User: The target is a VOC family protein from Sphingobacterium, with this sequence: MIKLDPIIAVKDVLSSARWYEELFGLKNNHGGSNFAVLQDESGETVICLHEWGSHNHPSMTDPTILPGNGLILYFKTTDFESIRGKAEEMEVQIIQDTHRNTNYNRLEFSIKDLDGYYISITEYHNYQG

The starting design is a 76-residue minibinder: SEADRRIRALLQRLERASGDEALRITKELEGIVEGVLSEGNAPNPEQYWNLLHPLYILDARLNHARKQRQAAERAQ

Folding the sequences together gives this model.
């Protein structure tokens, strides 16, 4: 088995953790100011947040590299309408508003997080194999 | 070093620990490794990060499990 625990660099870990908690309903059960582990309801790690430049991490110290260029954070959810409403309440920057992806017949929209990471949010469809 | 010896001893204890004891040991390990990294002159800082990231993830998992146990106890 392989499991990916993605870690992204952010400017302010606690602010970003609260943003992800509010938008997606994730939980920051680690609680540190330099690192956050955001989990879903089942306790699965979804994404981790690392303070930019903290503790001399070799991959997170170069300020000349734009964060997230070439990365899409792709969130599939059963709570699409709730998350879209939260995005509006939070005044999140909408990049592409809700539309139906005709290739997968799913609603989706895209946004930027507080640090400019591109996020796509789509309906989760439990499809049999 | 003394930090390295203590880290090794705590990791051995952690393998046999569960629940609140595992969480306490995990947090103590985080503190020791963070201290080594914060001094800024650790040889091979990557090896300490390769330990610290899994400890943070374990911390979150242990906290989640603790909250689930507490919720289950209240529901009885």
């Amino acid at each position: 088995m392989i499991k990916l625990d993605p870690i992204i660099a952010v400017k302010d870990v606690l602010s970003s953790a609260r943003w992800y908690e509010e938008l997606f309903g994730l939980k920051n059960n680690h609680g540190g100011s330099n690192f956050a582990v955001l989990q879903d309801e089942s306790g699965e790690t979804v994404i981790c947040l690392h303070e930019w430049g903290s503790h001399n991490h070799p991959s997170m110290t170069d300020p000349t590299i734009l964060p997230g260029n070439g990365l899409i954070l792709y969130f599939k959810t059963t709570d699409f309408e709730s998350i879209r409403g939260k995005a509006e309440e939070m005044e999140v920057q909408i990049i592409q508003d809700t539309h139906r992806n005709t290739n997968y017949n799913r609603l989706e929209f895209s946004i930027k997080d507080l640090d400019g990471y591109y996020i796509s949010i789509t309906e989760y469809h439990n499809y049999q194999g | 070093s003394e930090a390295d010896r203590r880290i090794r001893a705590l990791l051995q204890r952690l393998e046999r620990a569960s629940g609140d004891e595992a969480l306490r040991i995990t947090k103590e390990l985080e503190g020791i490794v963070e201290g080594v990294l914060s001094e800024g002159n650790a040889p091979n800082p990557e090896q300490y990060w390769n330990l610290l990231h899994p400890l943070y993830i374990l911390d979150a998992r242990l906290n989640h499990a603790r909250k689930q146990r507490q919720a289950a106890e209240r529901a009885q």

How does it sit on the target?

Reply: All the structures and binding effects here come from computation, not measurement. Binder helix 3 lies across the target's strands and neighbouring loops. Near one end, binder W49 rests against target H50, S54, H55 and H57. In the middle, binder H53, Y56, I57 and A60 cover a largely hydrophobic patch that includes target I7, F35, V37 and C48. Farther along, binder N63 and K67 hydrogen-bond to target N29. From helix 2, binder E34, L37 and S38 meet target H55.

User: What happens with L37N and A60T in the binder?

Reply: Binder L37 touches target H55, and A60 sits against target N29, H30 and V37. The pair is expected to hurt affinity, so the starting sequence remains the working design. The mutant cannot be placed reliably on the target. Branched threonine may crowd the alanine's site, but either mutation could be responsible.

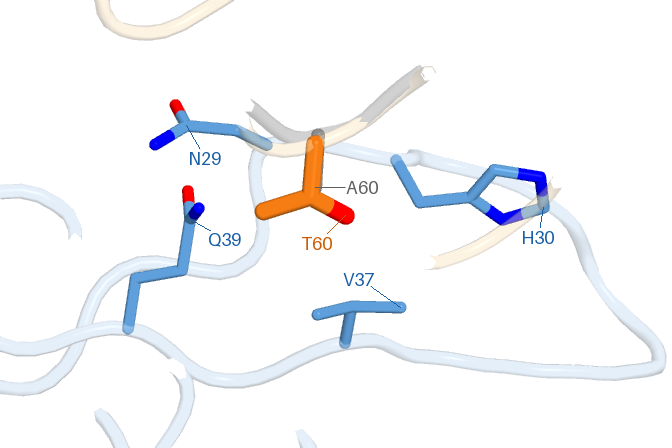
A60T is overlaid on the earlier pose, with the old side chain gray, the new one orange, and target N29, H30, V37 and Q39 blue. The close-ups each come from a single predicted structure, whose polar contacts are dashed; the text follows the consensus of the predictions, so the two can differ.

User: What about I57N alone?

Reply: Binder I57, midway along helix 3, contacts target D5 and C48. Predicted affinity falls, and no dependable pose emerges. Asparagine probably suits this patch poorly because burying an amide is costly without hydrogen-bond partners.

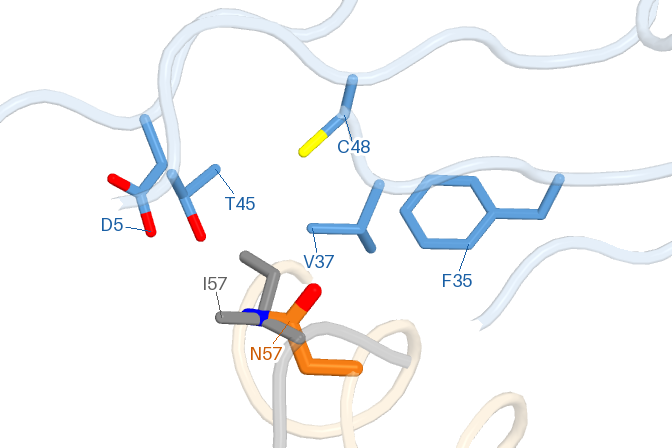
I57N is shown with target D5, F35, V37 and C48.

User: And Y56W with K67S?

Reply: Binder Y56 lies against target H30 and F35, while K67 hydrogen-bonds to target N29. These mutations are expected to reduce affinity, and the binding mode is uncertain. Tryptophan may be too bulky, or serine too short to reach its partner.

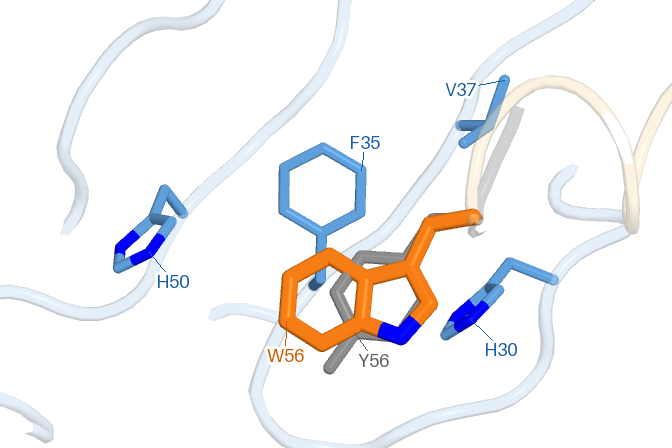
Y56W is shown beside target H30, F35, V37 and H50.

User: How do E30L, A60L and H64R fare?

Reply: Binder E30, on helix 2, grazes target H30; A60 meets target N29, H30 and V37; and H64 rests on target S42 and G43. Predicted affinity decreases. With no trustworthy pose, crowding at binder position 60 is only one possible cause.

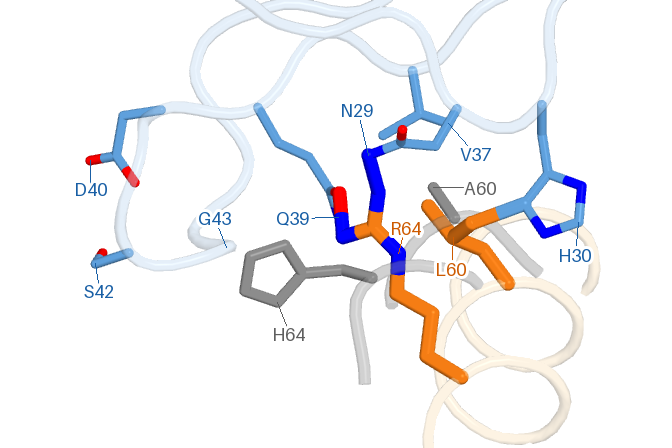
A60L and H64R appear with target N29, H30, V37, S42 and G43.

User: What about W49F, I57F and A60E?

Reply: Binder W49 lies along the loop around target H55 and hydrogen-bonds to its backbone. Binder I57 touches target D5 and C48, and A60 touches target N29, H30 and V37. The combination is expected to hurt binding, and its placement is unresolved. Phenylalanine lacks tryptophan's hydrogen-bond donor, and the other mutations add bulk mid-interface, so any of them could contribute.

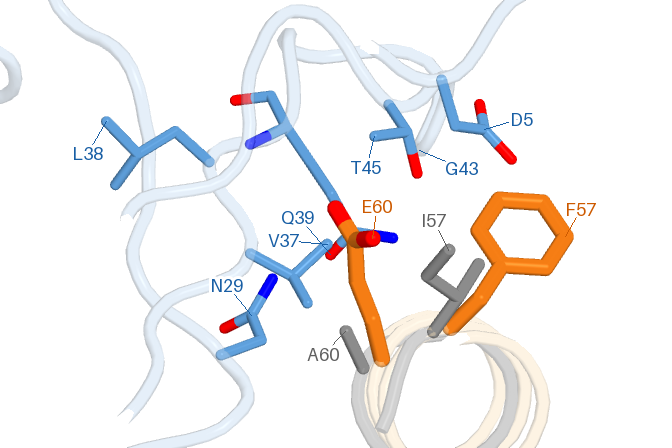
A60E and I57F are overlaid on the earlier pose near target D5, N29, V37 and Q39.

User: And A60M with H64Q?

Reply: Binder A60 faces target N29, H30 and V37, and H64 covers target S42 and G43. Predicted affinity falls, leaving the working design unchanged. There is no reliable pose to inspect, but methionine may need too much room, or glutamine may cover the loop less well than a ring.

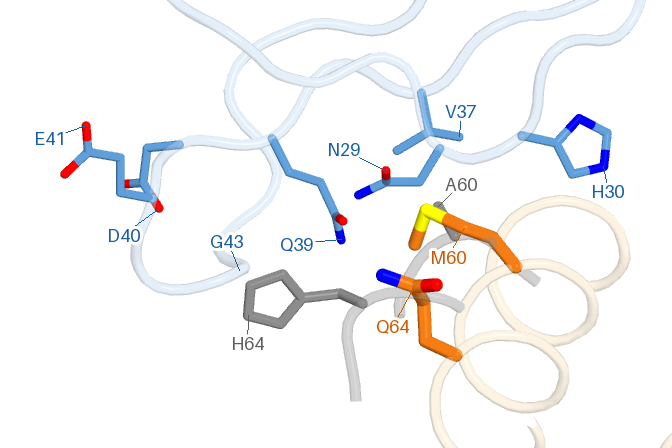
A60M and H64Q are shown with target N29, H30, V37, Q39 and G43.

User: What does E46V do?

Reply: Binder E46, early in helix 3, only brushes target P58. Predicted affinity rises sharply, and this mutant becomes the working design. Valine settles against that proline. Elsewhere, binder H53 gains a hydrogen bond to target H50, I57 reaches target V37, and the A60 backbone bonds to target Q39, while E34 eases away from target H55. A small hydrophobic group probably suits proline's nonpolar ring better than a carboxylate does, and may let the whole helix seat better.

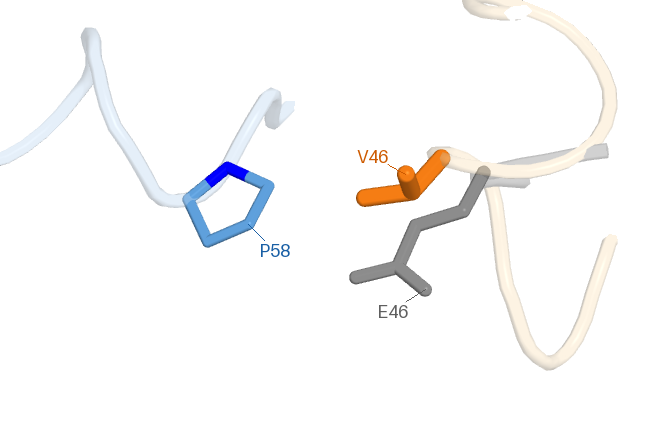
E46V is shown beside target P58.

User: What about P43K, H53Y and R61K?

Reply: Binder P43 is in a loop with no lasting target contact. Binder H53 touches target I7 and F35 and hydrogen-bonds to target H50, while R61 forms a salt bridge with target E44 but lies near the similarly charged target K3. The set is expected to enhance affinity, and all three join the working design.

Binder Y53 keeps the histidine's contacts and also presses against target H50 and H57. Binder K61 keeps the salt bridge without the close like charge, and K43 stays uninvolved. Binder W49 shifts from target H50 and S54 toward target N56 and P58, L52 meets target H55, and V46 leaves target P58. Fuller aromatic packing and less repulsion are both plausible reasons, but cannot be separated.

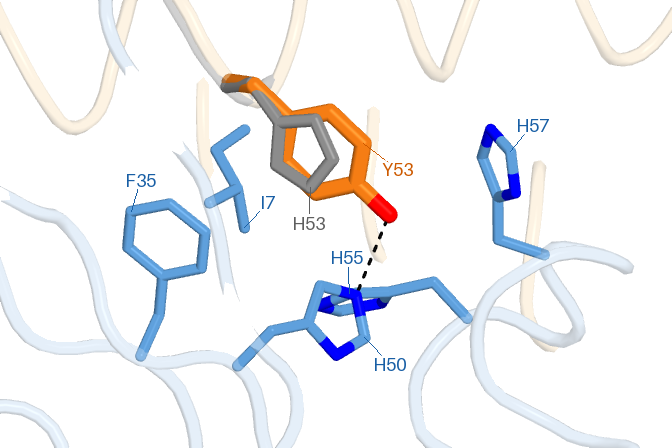
H53Y appears among target I7, F35, H50, H55 and H57.

User: And E30I with Y53F?

Reply: Binder E30 skims target H30, and Y53 contacts target I7, F35, H50 and H57. Predicted affinity is about unchanged, so neither mutation is kept. Isoleucine makes just as little contact, and phenylalanine preserves the packing but loses the hydrogen bond to target H50. Binder Y56 also loses a bond to target H55, while D59 gains one to target H30 and W49 gains contact with target H55. The ring at position 53 may matter more than its hydroxyl, though gains could be masking losses.

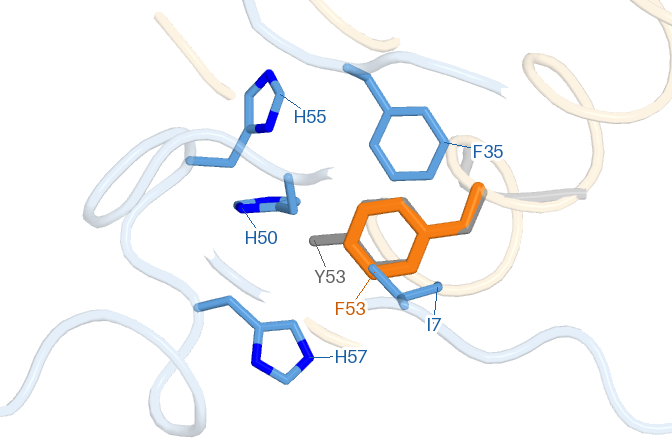
Y53F is shown with target I7, F35, H50, H55 and H57.

User: How about Y53L, Y56W and A60L?

Reply: Binder Y53 sits among target I7, F35, H50 and H57; Y56 meets target H30, F35 and H55; and A60 meets target N29, H30, V37 and Q39. Predicted affinity falls steeply, and the mutant has no convincing pose. Removing a ring while enlarging two nearby side chains probably spoils the fit of the helix face.

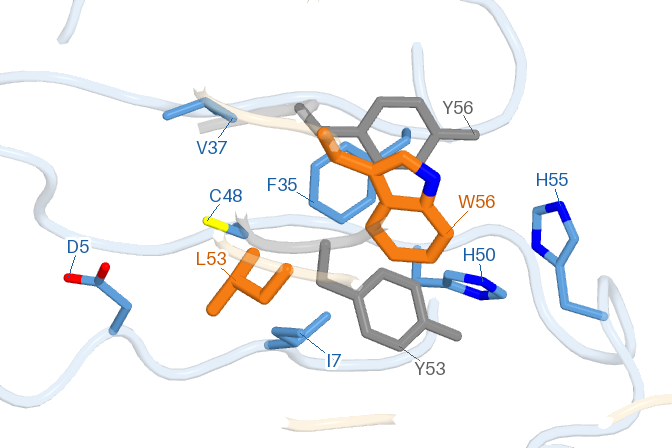
Y53L and Y56W appear with target I7, F35, V37, H50 and H55.

User: What do E30F and V46Y do?

Reply: Binder E30 hardly reaches target H30, and V46 now has no consistent contact. Together the mutations are expected to help binding, and both enter the working design. Binder F30 lies against target H30, which also gains a hydrogen bond from binder D59, while Y46 only grazes target P58. Packing between the phenylalanine and histidine rings is a likely contributor, although this mutant does not isolate it.

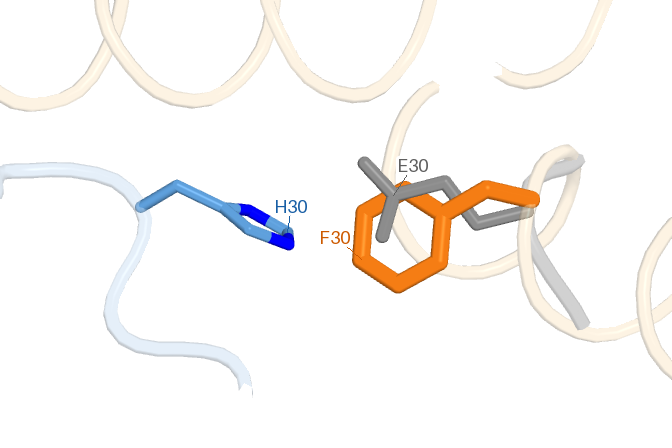
E30F is shown beside target H30.

User: And E34Y with K61L?

Reply: Binder E34 lightly touches target H55, and K61 pairs with target E44. This mutant is expected to reduce affinity greatly, and it cannot be positioned with confidence. Leucine cannot form the salt bridge, and tyrosine may crowd the target's loop, so either could be at fault.

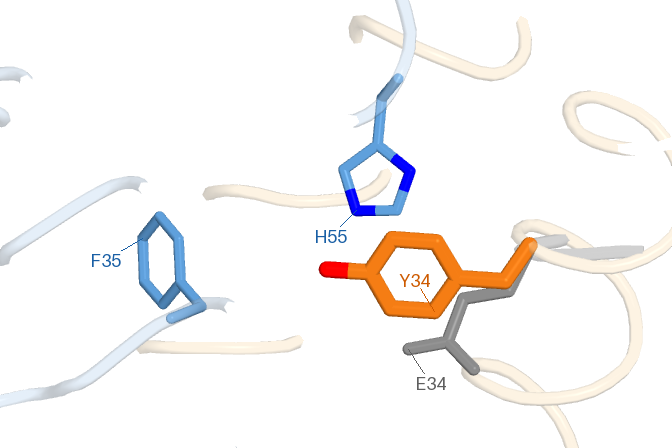
E34Y is overlaid on the earlier pose near target F35 and H55.

User: What about W49M?

Reply: Binder W49 spans target H55, N56, H57 and P58 and hydrogen-bonds to the target H55 backbone. Predicted affinity decreases. Methionine reaches only target H55 and H57, without the bond, and binder L37 replaces L52 against target H55. The loop seems to favor tryptophan's broad ring and its hydrogen-bond donor.

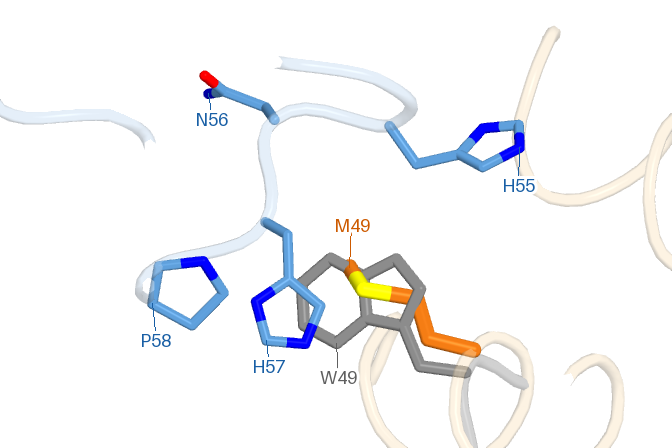
W49M is shown along target H55, N56, H57 and P58.

User: How do A60D and H64N fare?

Reply: Binder A60 nestles against target N29, H30 and V37, its backbone bonded to target Q39, and H64 covers target S42 and G43. The pair is expected to hurt binding badly. Aspartate touches target V37 and bonds to target Q39 but loses the other contacts, and asparagine only skims the surface. Binder L37 gains contact with target H55, but binder F30, I57 and N63 lose their links to target H30, V37 and N29, respectively. A charge in this snug site may unseat the helix, though H64N could share the blame.

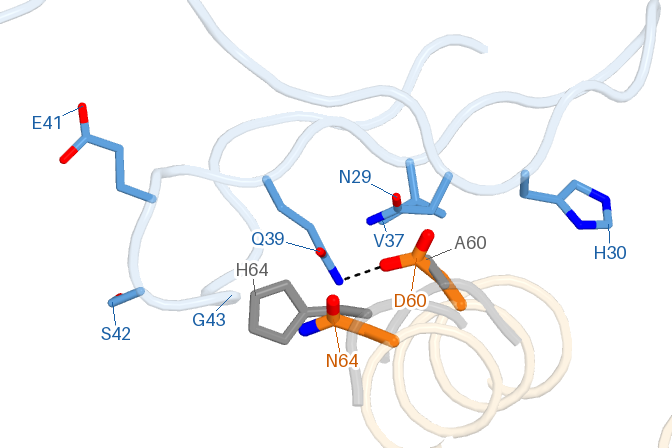
A60D and H64N appear with target N29, H30, V37, Q39, S42 and G43.

User: What does L37H do?

Reply: Binder L37, on helix 2, now makes only glancing contact with target H55. There is a large decrease in predicted affinity. The new histidine makes no lasting contact, and binder W49 loses its bond to the target H55 backbone. Leucine may help position the tryptophan, but the contacts only partly explain so large an effect.

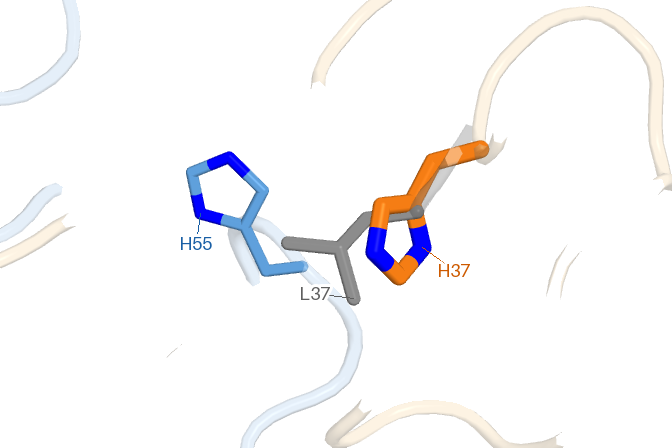
L37H is shown near target H55.

User: And E34Q?

Reply: Binder E34 just brushes target H55. The mutation is expected to reduce affinity. Glutamine makes fuller contact with that histidine, while binder A60 loses touch with target H30. The negative charge may be useful, but the contacts give no clear explanation.

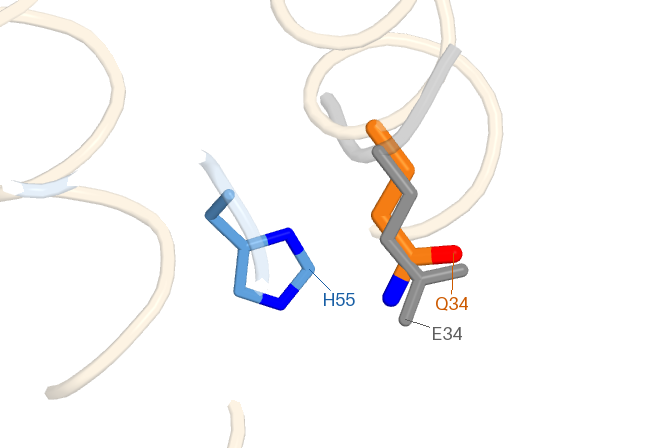
E34Q is shown beside target H55.

User: What about F30H?

Reply: Binder F30 rests against target H30. With histidine in its place, predicted affinity falls. The smaller, more polar ring scarcely meets the target, which suggests that phenylalanine's hydrophobic packing contributes in its own right.

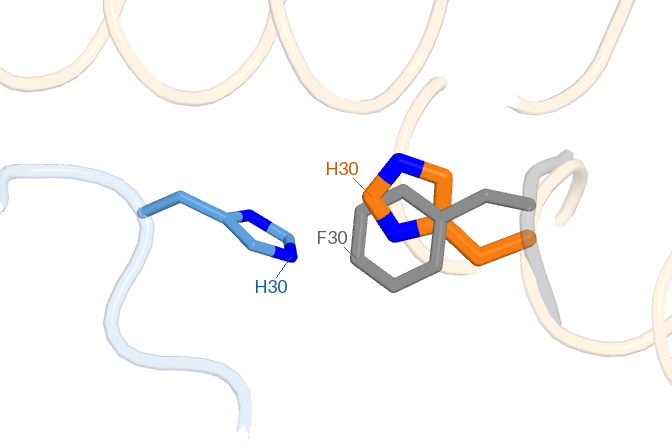
Binder mutation F30H appears next to target H30.

User: And F30L with L37K?

Reply: Binder F30 covers target H30, and L37 grazes target H55. These mutations are expected to hurt affinity. Both new side chains touch those partners only lightly, and binder L52 loses contact with target H55. Leucine may lack the ring's reach, and lysine may be a poor substitute for a hydrophobic support.

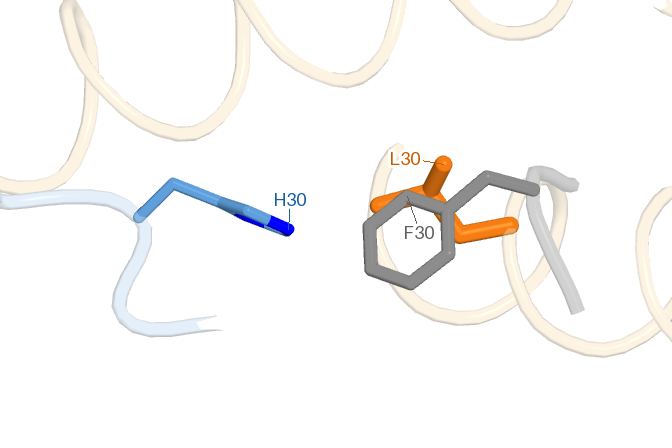
F30L is shown beside target H30.

User: How about F30L with K67R?

Reply: Binder F30 lies on target H30, and K67 hydrogen-bonds to target N29. Predicted affinity decreases, so the working design stands. Arginine keeps the bond, whereas leucine hardly reaches target H30. The lost ring is the likelier cause, though a cost from arginine cannot be excluded.

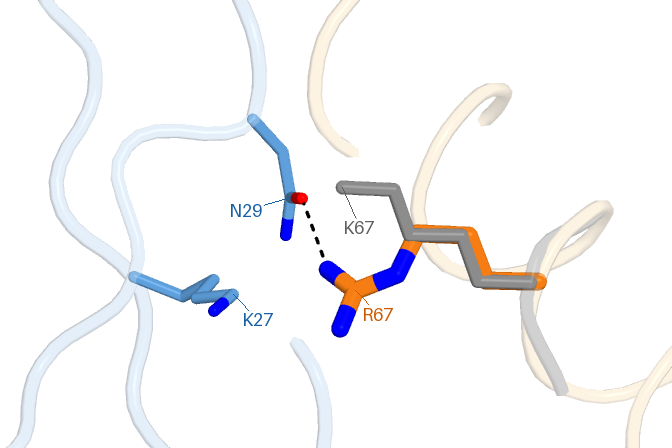
K67R is shown with target K27 and N29.

User: Which design comes out best overall?

Reply: The working design carrying E30F, P43K, E46Y (by way of valine), H53Y and R61K. Its predicted affinity is far above that of the start, and its interface is modelled with confidence. Its sequence is: SEADRRIRALLQRLERASGDEALRITKELFGIVEGVLSEGNAKNPYQYWNLLYPLYILDAKLNHARKQRQAAERAQ

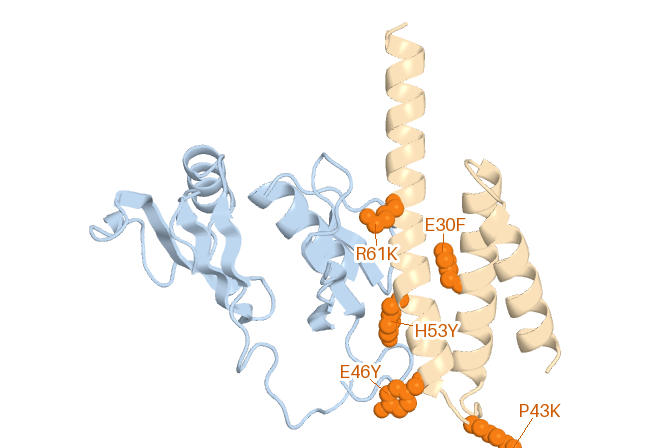
The whole final complex shows the target in pale blue, the binder in pale orange, and side chains that differ from the start as orange spheres.

User: What does this target want from a binder?

Reply: The predictions favor a helix with an aromatic and hydrophobic face. On the binder, that means tryptophan at 49 for the target's H55 to P58 loop, supported by L52; tyrosine or perhaps phenylalanine at 53 over target I7 and F35; Y56 against target H30 and F35; and hydrophobic I57 over target V37 and C48. Alanine is favored at 60, although every replacement there comes with other mutations. On binder helix 2, the predictions favor F30 against target H30, and keeping E34 and L37 despite their light contacts.

Around this core, the modelled binder pairs a positive charge at 61 with target E44, rests H64 on target S42 and G43, and makes hydrogen bonds from D59 to target H30 and from N63 and K67 to target N29. In the binder, the predictions argue against glutamate at 46, a polar residue such as asparagine at 57, histidine at 37, smaller replacements for F30 or W49 and, more tentatively, tryptophan at 56 and bulk or charge at 60.